Target, a bacterial plasmid stabilization protein: MTYRVVFAPEAEAQLIDLYRFIAEAAAPSIAAAYTEAIIRSCETLAHFPQRGIARDDIRPGLRMTHFKKKTMIAYSIMDETVAVIGIFYGGQDYGALLGGT

Starting antibody Fv, with VH and VL each numbered sequentially: VH: EVQLVQSGAEVKKPGASVKVSCKASGYTFTNYSMHWVRQAPGQGLEWIGGILAAIGTPKYRQKFQGRVTMTADTSTSTVYMELSSLRSEDTAVYYCARLALDEEDIDVHFAFDVWGQGTLVTVSS VL: DVQVTQSPSSLSASVGDRVTITCRSSQSLTDSPEPIGLSWYLHKPGKAPQLLIYEISNRASGVPDRFSGSGSGTDFTLTISSLQPEDFATYYCMQASVFLSTFGQGTKVEIK

The two are predicted to dock like this:
Amino acid sequence: MTYRVVFAPEAEAQLIDLYRFIAEAAAPSIAAAYTEAIIRSCETLAHFPQRGIARDDIRPGLRMTHFKKKTMIAYSIMDETVAVIGIFYGGQDYGALLGGT
Amino acid sequence: EVQLVQSGAEVKKPGASVKVSCKASGYTFTNYSMHWVRQAPGQGLEWIGGILAAIGTPKYRQKFQGRVTMTADTSTSTVYMELSSLRSEDTAVYYCARLALDEEDIDVHFAFDVWGQGTLVTVSS
Amino acid sequence: DVQVTQSPSSLSASVGDRVTITCRSSQSLTDSPEPIGLSWYLHKPGKAPQLLIYEISNRASGVPDRFSGSGSGTDFTLTISSLQPEDFATYYCMQASVFLSTFGQGTKVEIK
């Protein structure tokens, strides 16, 4: 079974912000390569969406997986769709951002 | 081996300008930003500004805005810092420093991992 | 803008002593949505500064394990577990983001 992977508006905004951050800290080519690799990593969830760790303690239905050392990918599975709902880089407090408290 | 090699010491009169160079080798110059830090006698380290080597976009500490110009020449892997309207307070050792980046994991460390040897600039009458 | 304050300004210690230097930032580094780093440097007269610790607690390559960093929020420490003769130097913390880097005023460590 192959799921469809979609990006929530908040995750798209976070990818754009991450691109700008890396482009300003290092180089635009490095930023493009890194953010493209994140997108490709998210697309692999289409084939094995359960590979991330369940984090229902933060938000019902939440799953999380790493991309490289510093990036966390937050997503949920609904029907035949994987929804990427957050992209967090560095030490961001994703628990507070995702929990909606 | 990653190296930053700076131009030699300068002696200038008040009101003049100085241009210090920093030649990089041993890494992909255009992947990193380069920063300038100085130390005046008896004082601590002071960040002046930095520049993105790939596109030449500088950022300056507000104190230096209007007196400092940073440029990058990708063909020679060299960054320049020019400080104008020199005063005796500008007497210092000027360092270039590279912002650390793990290229394999694209991990920006927000620290200066490689430093030039320093350039003494003396401003005196 | 961000201000970074070190304490003490200077200290005297003997070889073998445990030394602790503190750094306080006016802005929380670990709770910020913007990526911000805190690093520590050793600086001797006539030499370039040397990176010791990056991202609060990570030792740079080649740095002896007697150096360690810790902290969170606005309060950070550099610890030298057993001071050696070569550790006579001035130590700086630095807070950095994409847009701004700010050094503390420095801590001079003198060995008796």

All structures here are computed, and every effect on binding is a prediction that no experiment has tested.

## Candidate 1

VH L52F comes with VL T30S and P33N. VH Leu52 rests against target Glu24, while VL Thr30 and Pro33 graze target Gly91 and Gln92, respectively. The modelled interface deteriorates. The antibody cannot be placed reliably, so no contacts explain the loss.

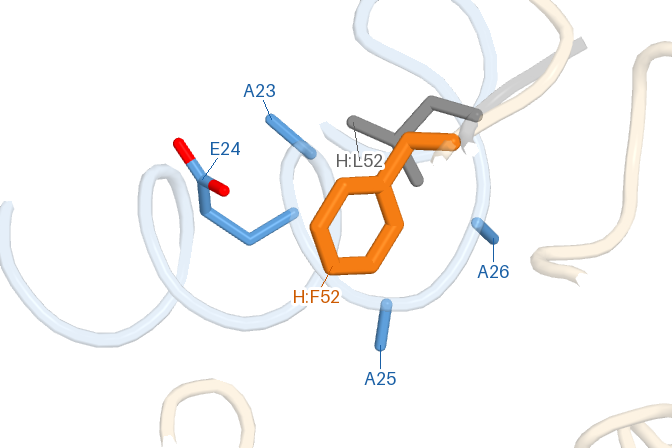
VH L52F beside target Glu24 and Ala25, with the old side chain gray, the new one orange and target residues blue. Each close-up shows one of several predicted models, with close polar atoms joined by dashes; the text goes by what most predictions agree on, which may be fewer bonds.

## Candidate 2

The swaps are VH I106L and VL T30V. VH Ile106 sits against target Ile22, Ile30 and Tyr34 and makes a backbone hydrogen bond to Tyr89; VL Thr30 brushes target Gly91. Predicted affinity is essentially unchanged, and the starting design remains the incumbent.

VH Leu106 trades target Ile22 for Ala33 and loses the hydrogen bond, while VL Val30 makes no lasting contact. A new bond from VH Asp107 to target Tyr89 may compensate.

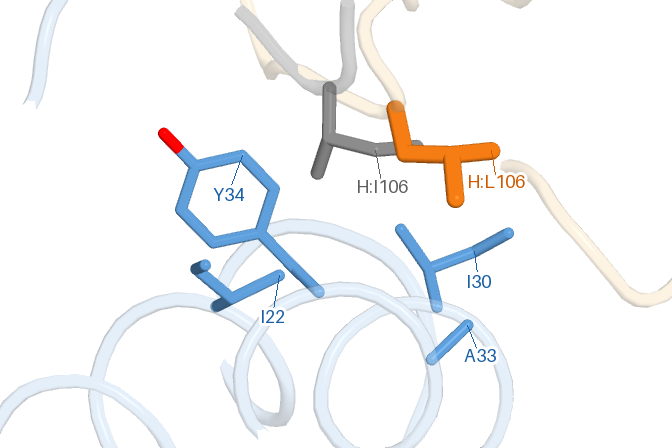
VH I106L among target Ile22, Ile30, Ala33 and Tyr34.

## Candidate 3

VH D105Y, D107W and V108D all fall in CDR-H3. Asp105 skims target Tyr34 and Lys68, Asp107 forms a salt bridge with target Lys70, and Val108 touches target Ala25 while its backbone bonds to Lys70.

The result is a predicted loss, with no dependable binding geometry. Removing a salt bridge and putting charge at a nonpolar contact are both plausible costs.

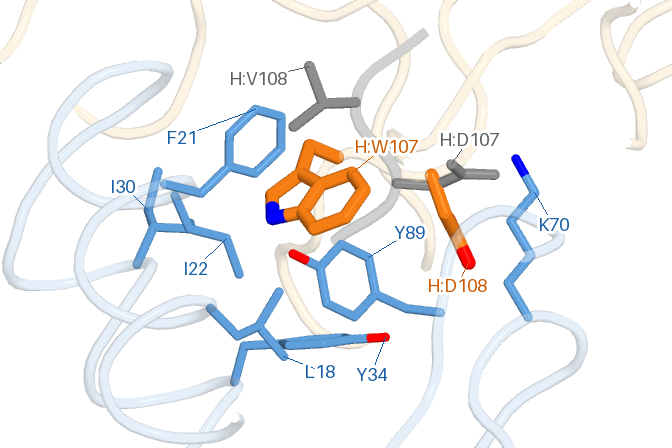
VH D107W and V108D near target Phe21, Lys70 and Tyr89.

## Candidate 4

VH N31L and D107Y join VL V98F. VH Asn31 lies against target Ile30, VH Asp107 pairs with target Lys70, and VL Val98 meets target Phe21 and Glu24. The set is expected to reduce affinity. The complex is too uncertain to read, though lost charge pairing or crowding at VL 98 could contribute.

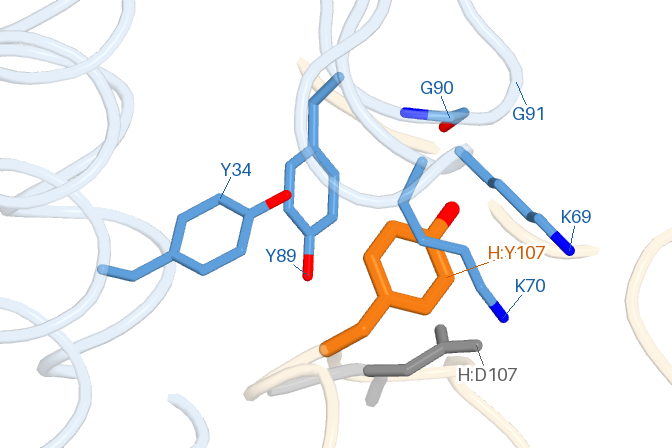
VH D107Y near target Lys69, Lys70 and Tyr89.

## Candidate 5

VH N31W, Y32W and L99W place tryptophans where Asn31 contacts target Ile30 and where Tyr32 and Leu99 lightly touch target Ala26 and Ala25. The modelled interface deteriorates, and no clear placement emerges. So much bulk may not fit against this helical surface.

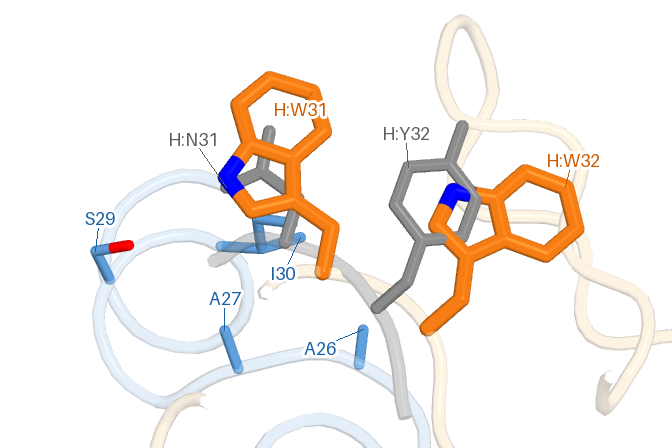
VH N31W and Y32W beside target Ala26, Ala27 and Ile30.

## Candidate 6

VH F110L alone changes a CDR-H3 residue that leans on target Phe21. The predicted gain is large, and this candidate becomes the incumbent.

VH Leu110 keeps the contact with target Phe21, and VH Leu99 now settles against target Ala25. The smaller side chain probably preserves hydrophobic contact while letting its neighbours sit closer to the helix.

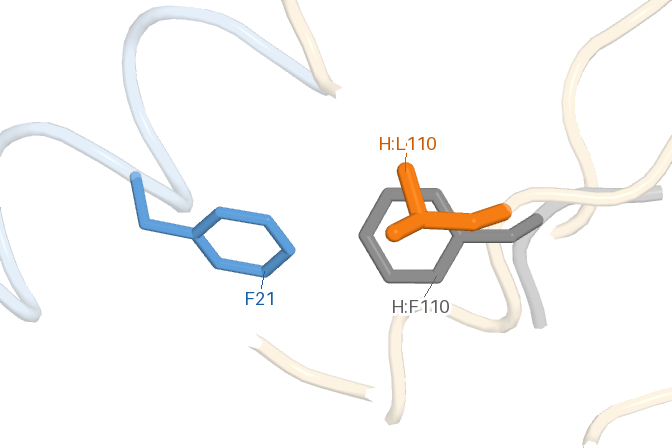
VH F110L against target Phe21.

## Candidate 7

VH L101K replaces a CDR-H3 leucine that only grazes target Ala26 and Ile30. The swap is expected to reduce affinity sharply. No trustworthy complex is available, but a charge beside these nonpolar residues would likely shed water without finding a partner.

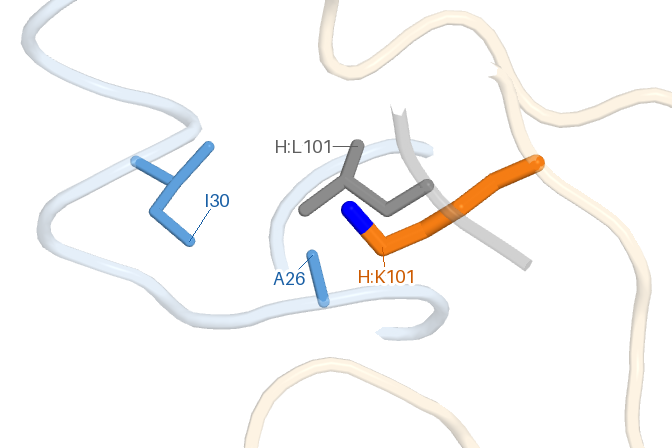
VH L101K near target Ala26 and Ile30.

## Candidate 8

VH D107E lengthens the acid that forms a salt bridge with target Lys70. A predicted loss follows.

VH Glu107 still touches that lysine but loses the bridge, and the backbone hydrogen bond from VH Glu104 to target Lys68 disappears. A new bridge between VH Asp105 and target Lys69 evidently does not make up for this. Side-chain length seems to matter here even when charge is preserved.

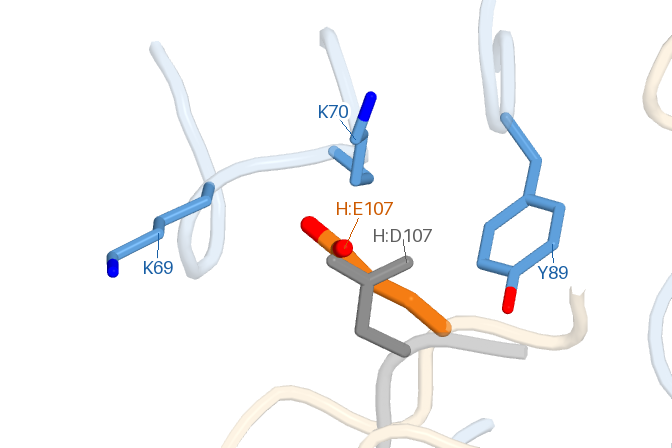
VH D107E beside target Lys69, Lys70 and Tyr89.

## Candidate 9

VL V98Y enlarges a CDR-L3 valine nestled against target Phe21, Glu24 and Ala25. The modelled interface deteriorates markedly. The tyrosine holds no stable contact with the target, suggesting that its ring cannot fit the space valine fills.

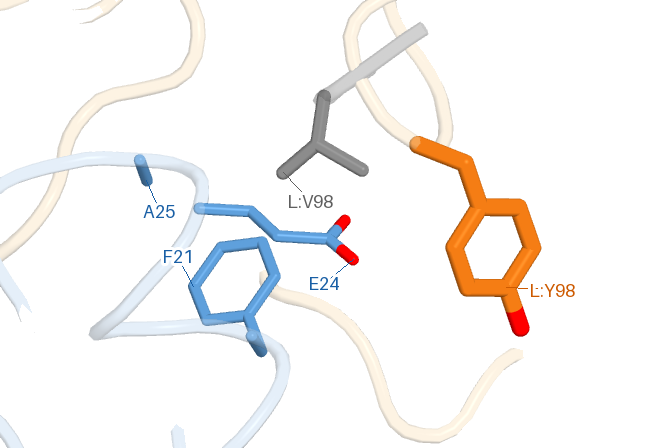
VL V98Y near target Phe21, Glu24 and Ala25.

## Candidate 10

VH Y32I and I106V accompany VL F99N. VH Tyr32 brushes target Ala26, VH Ile106 covers target Ile22, Ile30 and Tyr34, and VL Phe99 skims target Glu24. Together the swaps give a predicted loss.

VH Val106 retains the old contacts, VH Ile32 sits more firmly on target Ala26, and several polar contacts appear. VH Glu104 loses its backbone bond to target Lys68, but overall the contacts do not explain the result.

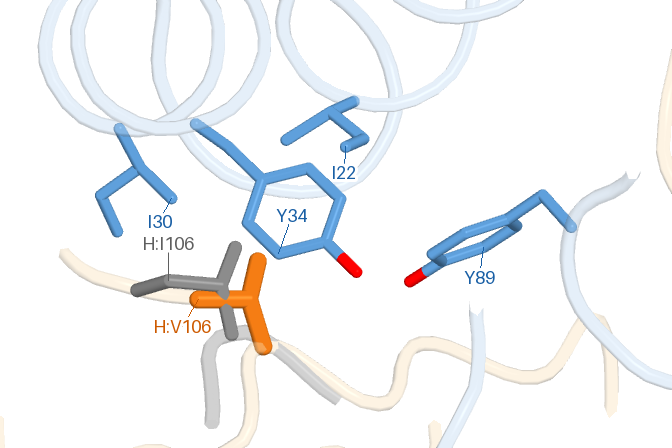
VH I106V among target Ile22, Ile30, Tyr34 and Tyr89.

## Candidate 11

VH L52V and I55N alter CDR-H2, where Leu52 contacts target Glu24 and Ala26 and Ile55 has no consistent partner. The pair is expected to enhance affinity and is carried forward.

VH Val52 stays on target Glu24, and VH Asn55 just reaches target Pro28. VH Asp107 adds a salt bridge to target Lys69, while VL Pro35 leaves target Tyr89. The added bridge may help, although neither swap can be credited separately.

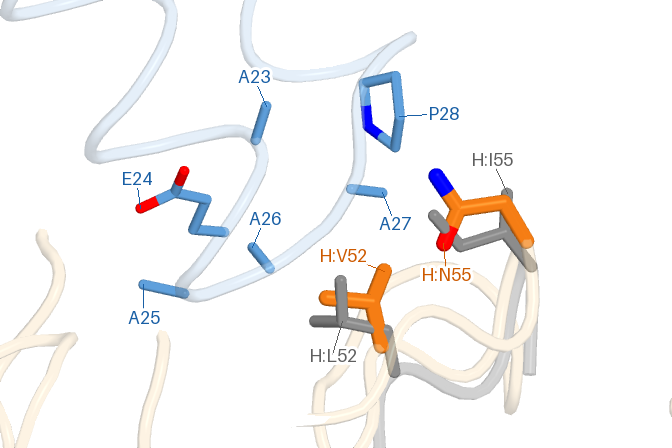
VH L52V and I55N along target Ala23 through Pro28.

## Candidate 12

VH N31H and H109W are combined with VL F99H. VH Asn31 rests on target Ile30; VH His109 and VL Phe99 have only glancing contact with target Lys70 and Glu24, respectively. The modelled interface improves, making this the incumbent.

Both new histidines keep their predecessors' contacts, and VH Trp109 has no persistent target partner. These contacts leave the gain unexplained.

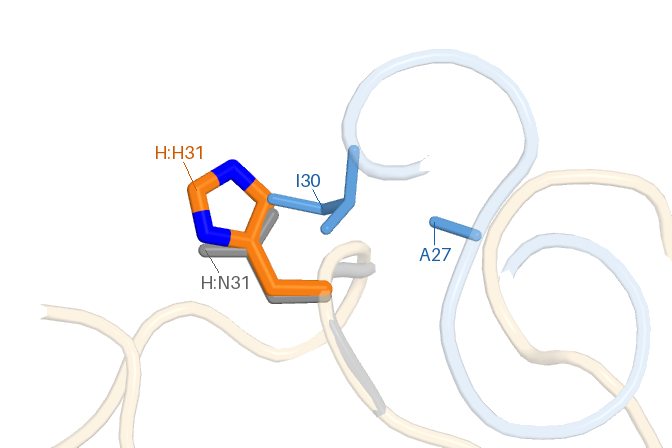
VH N31H beside target Ala27 and Ile30.

## Candidate 13

The swaps are VH A54H and I106M. Ala54 grazes target Ala27 and Pro28, and Ile106 occupies the target's Ile22, Ile30 and Tyr34 patch. The outcome is a predicted loss.

VH His54 makes fuller contact, but VH Met106 shifts from target Ile22 to Ala33 and loses the backbone bond to Tyr89. VH Glu104 releases target Lys68, and the bridge to target Lys69 passes from VH Asp107 to Asp105. A disturbed CDR-H3 may outweigh the added packing.

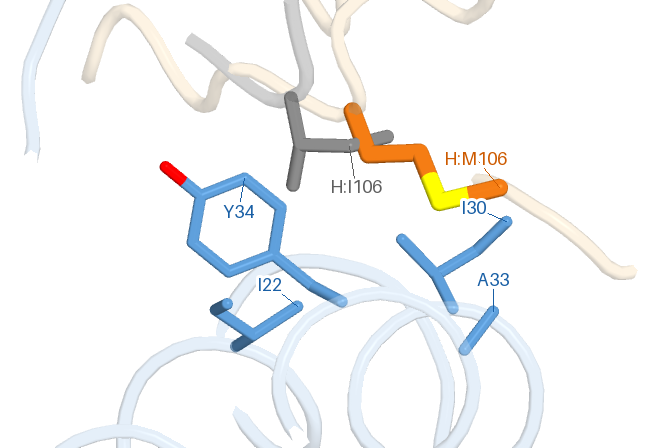
VH I106M among target Ile22, Ile30, Ala33 and Tyr34.

## Candidate 14

VH L110R and VL P35G replace two residues that press against target Phe21. This combination is expected to reduce affinity.

VH Arg110 still meets the ring, now joined by VL Glu34, but VL Gly35 leaves it, and VL Val98 loses target Glu24 and Ala25. Charge at a hydrophobic site or a more flexible CDR-L1 could be responsible.

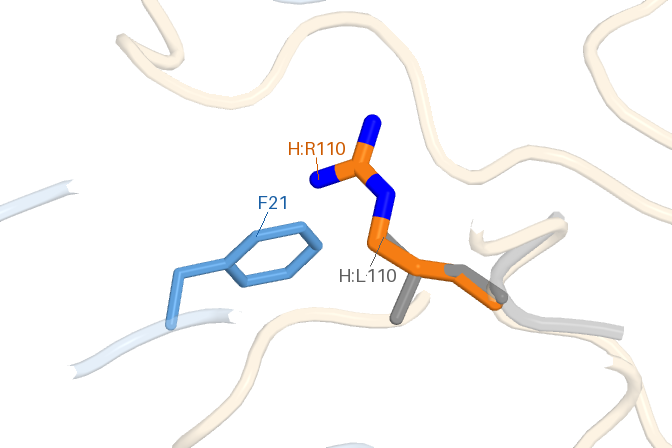
VH L110R against target Phe21.

## Candidate 15

VH V52K puts a positive charge where valine touches target Glu24. The modelled interface deteriorates. The lysine keeps that contact and even forms a salt bridge, so the contacts alone do not account for the loss. Desolvating and immobilizing a long side chain may cost more than the bridge returns.

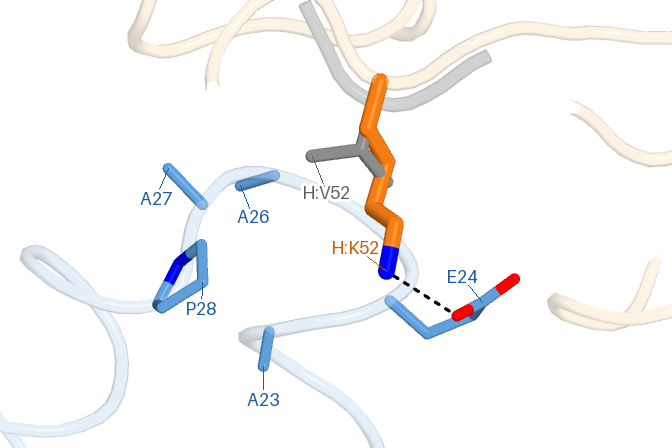
VH V52K near target Glu24, Ala26 and Pro28.

## Candidate 16

VH L101N and I106L come with VL E55L. VH Leu101 brushes target Ala26, VH Ile106 lies on target Ile22, Ile30 and Tyr34, and VL Glu55 forms a salt bridge with target Lys70. A predicted loss leaves the incumbent in place.

Both VH positions keep their contacts, but the VL bridge vanishes, as does the backbone bond from VH Val108 to target Lys70. A looser hold on that lysine is the likely cause, though no swap is isolated.

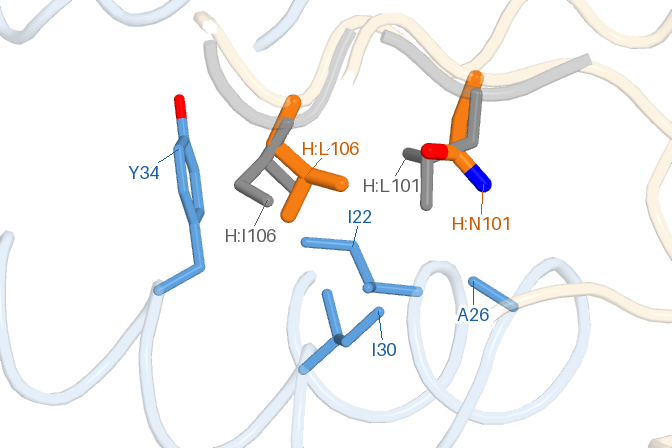
VH I106L and L101N near target Ile22, Ala26, Ile30 and Tyr34.

## Final design

Candidate 12 is the best overall, with a large predicted gain over the start. It carries VH N31H, L52V, I55N, H109W and F110L, plus VL F99H.

Final sequence: VH: EVQLVQSGAEVKKPGASVKVSCKASGYTFTHYSMHWVRQAPGQGLEWIGGIVAANGTPKYRQKFQGRVTMTADTSTSTVYMELSSLRSEDTAVYYCARLALDEEDIDVWLAFDVWGQGTLVTVSS VL: DVQVTQSPSSLSASVGDRVTITCRSSQSLTDSPEPIGLSWYLHKPGKAPQLLIYEISNRASGVPDRFSGSGSGTDFTLTISSLQPEDFATYYCMQASVHLSTFGQGTKVEIK

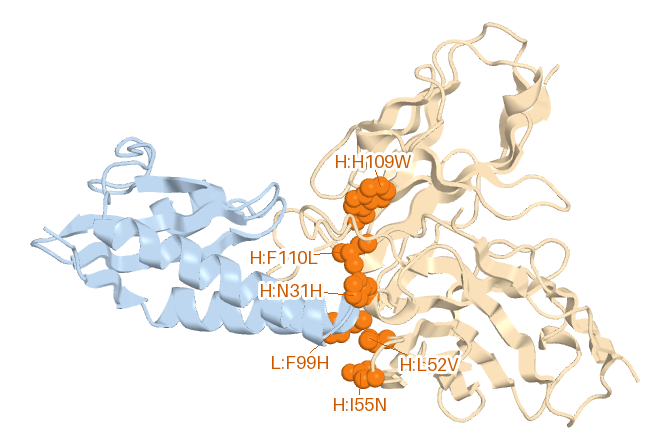
The final complex, with the target pale blue, the binder pale orange and side chains that differ from the start as orange spheres.

## What the predictions favor

Around target Phe21, Glu24 and Ala25, the predictions favor compact hydrophobic side chains: leucine at VH 110 and valine at VH 52, VH 108 and VL 98, with VL Pro35 alongside. VH Ile106 covers target Ile22, Ile30 and Tyr34. Leucine appears tolerable there, but no candidate replacing the isoleucine brings a predicted gain.

The target's lysines call for well-placed acids. VH Asp107 bridges to target Lys69 and Lys70, and VL Glu55 to Lys70, supported by CDR-H3 backbone bonds to target Lys68, Lys70 and Tyr89. Target Glu24 pairs with VH Lys59.

The single swaps argue against lysine at VH 52 or 101, a longer acid at VH 107, and large aromatic rings at VL 98 or VH 110. In these models, a close fit that preserves the bonds to the target's lysines appears to count for more than added bulk or charge.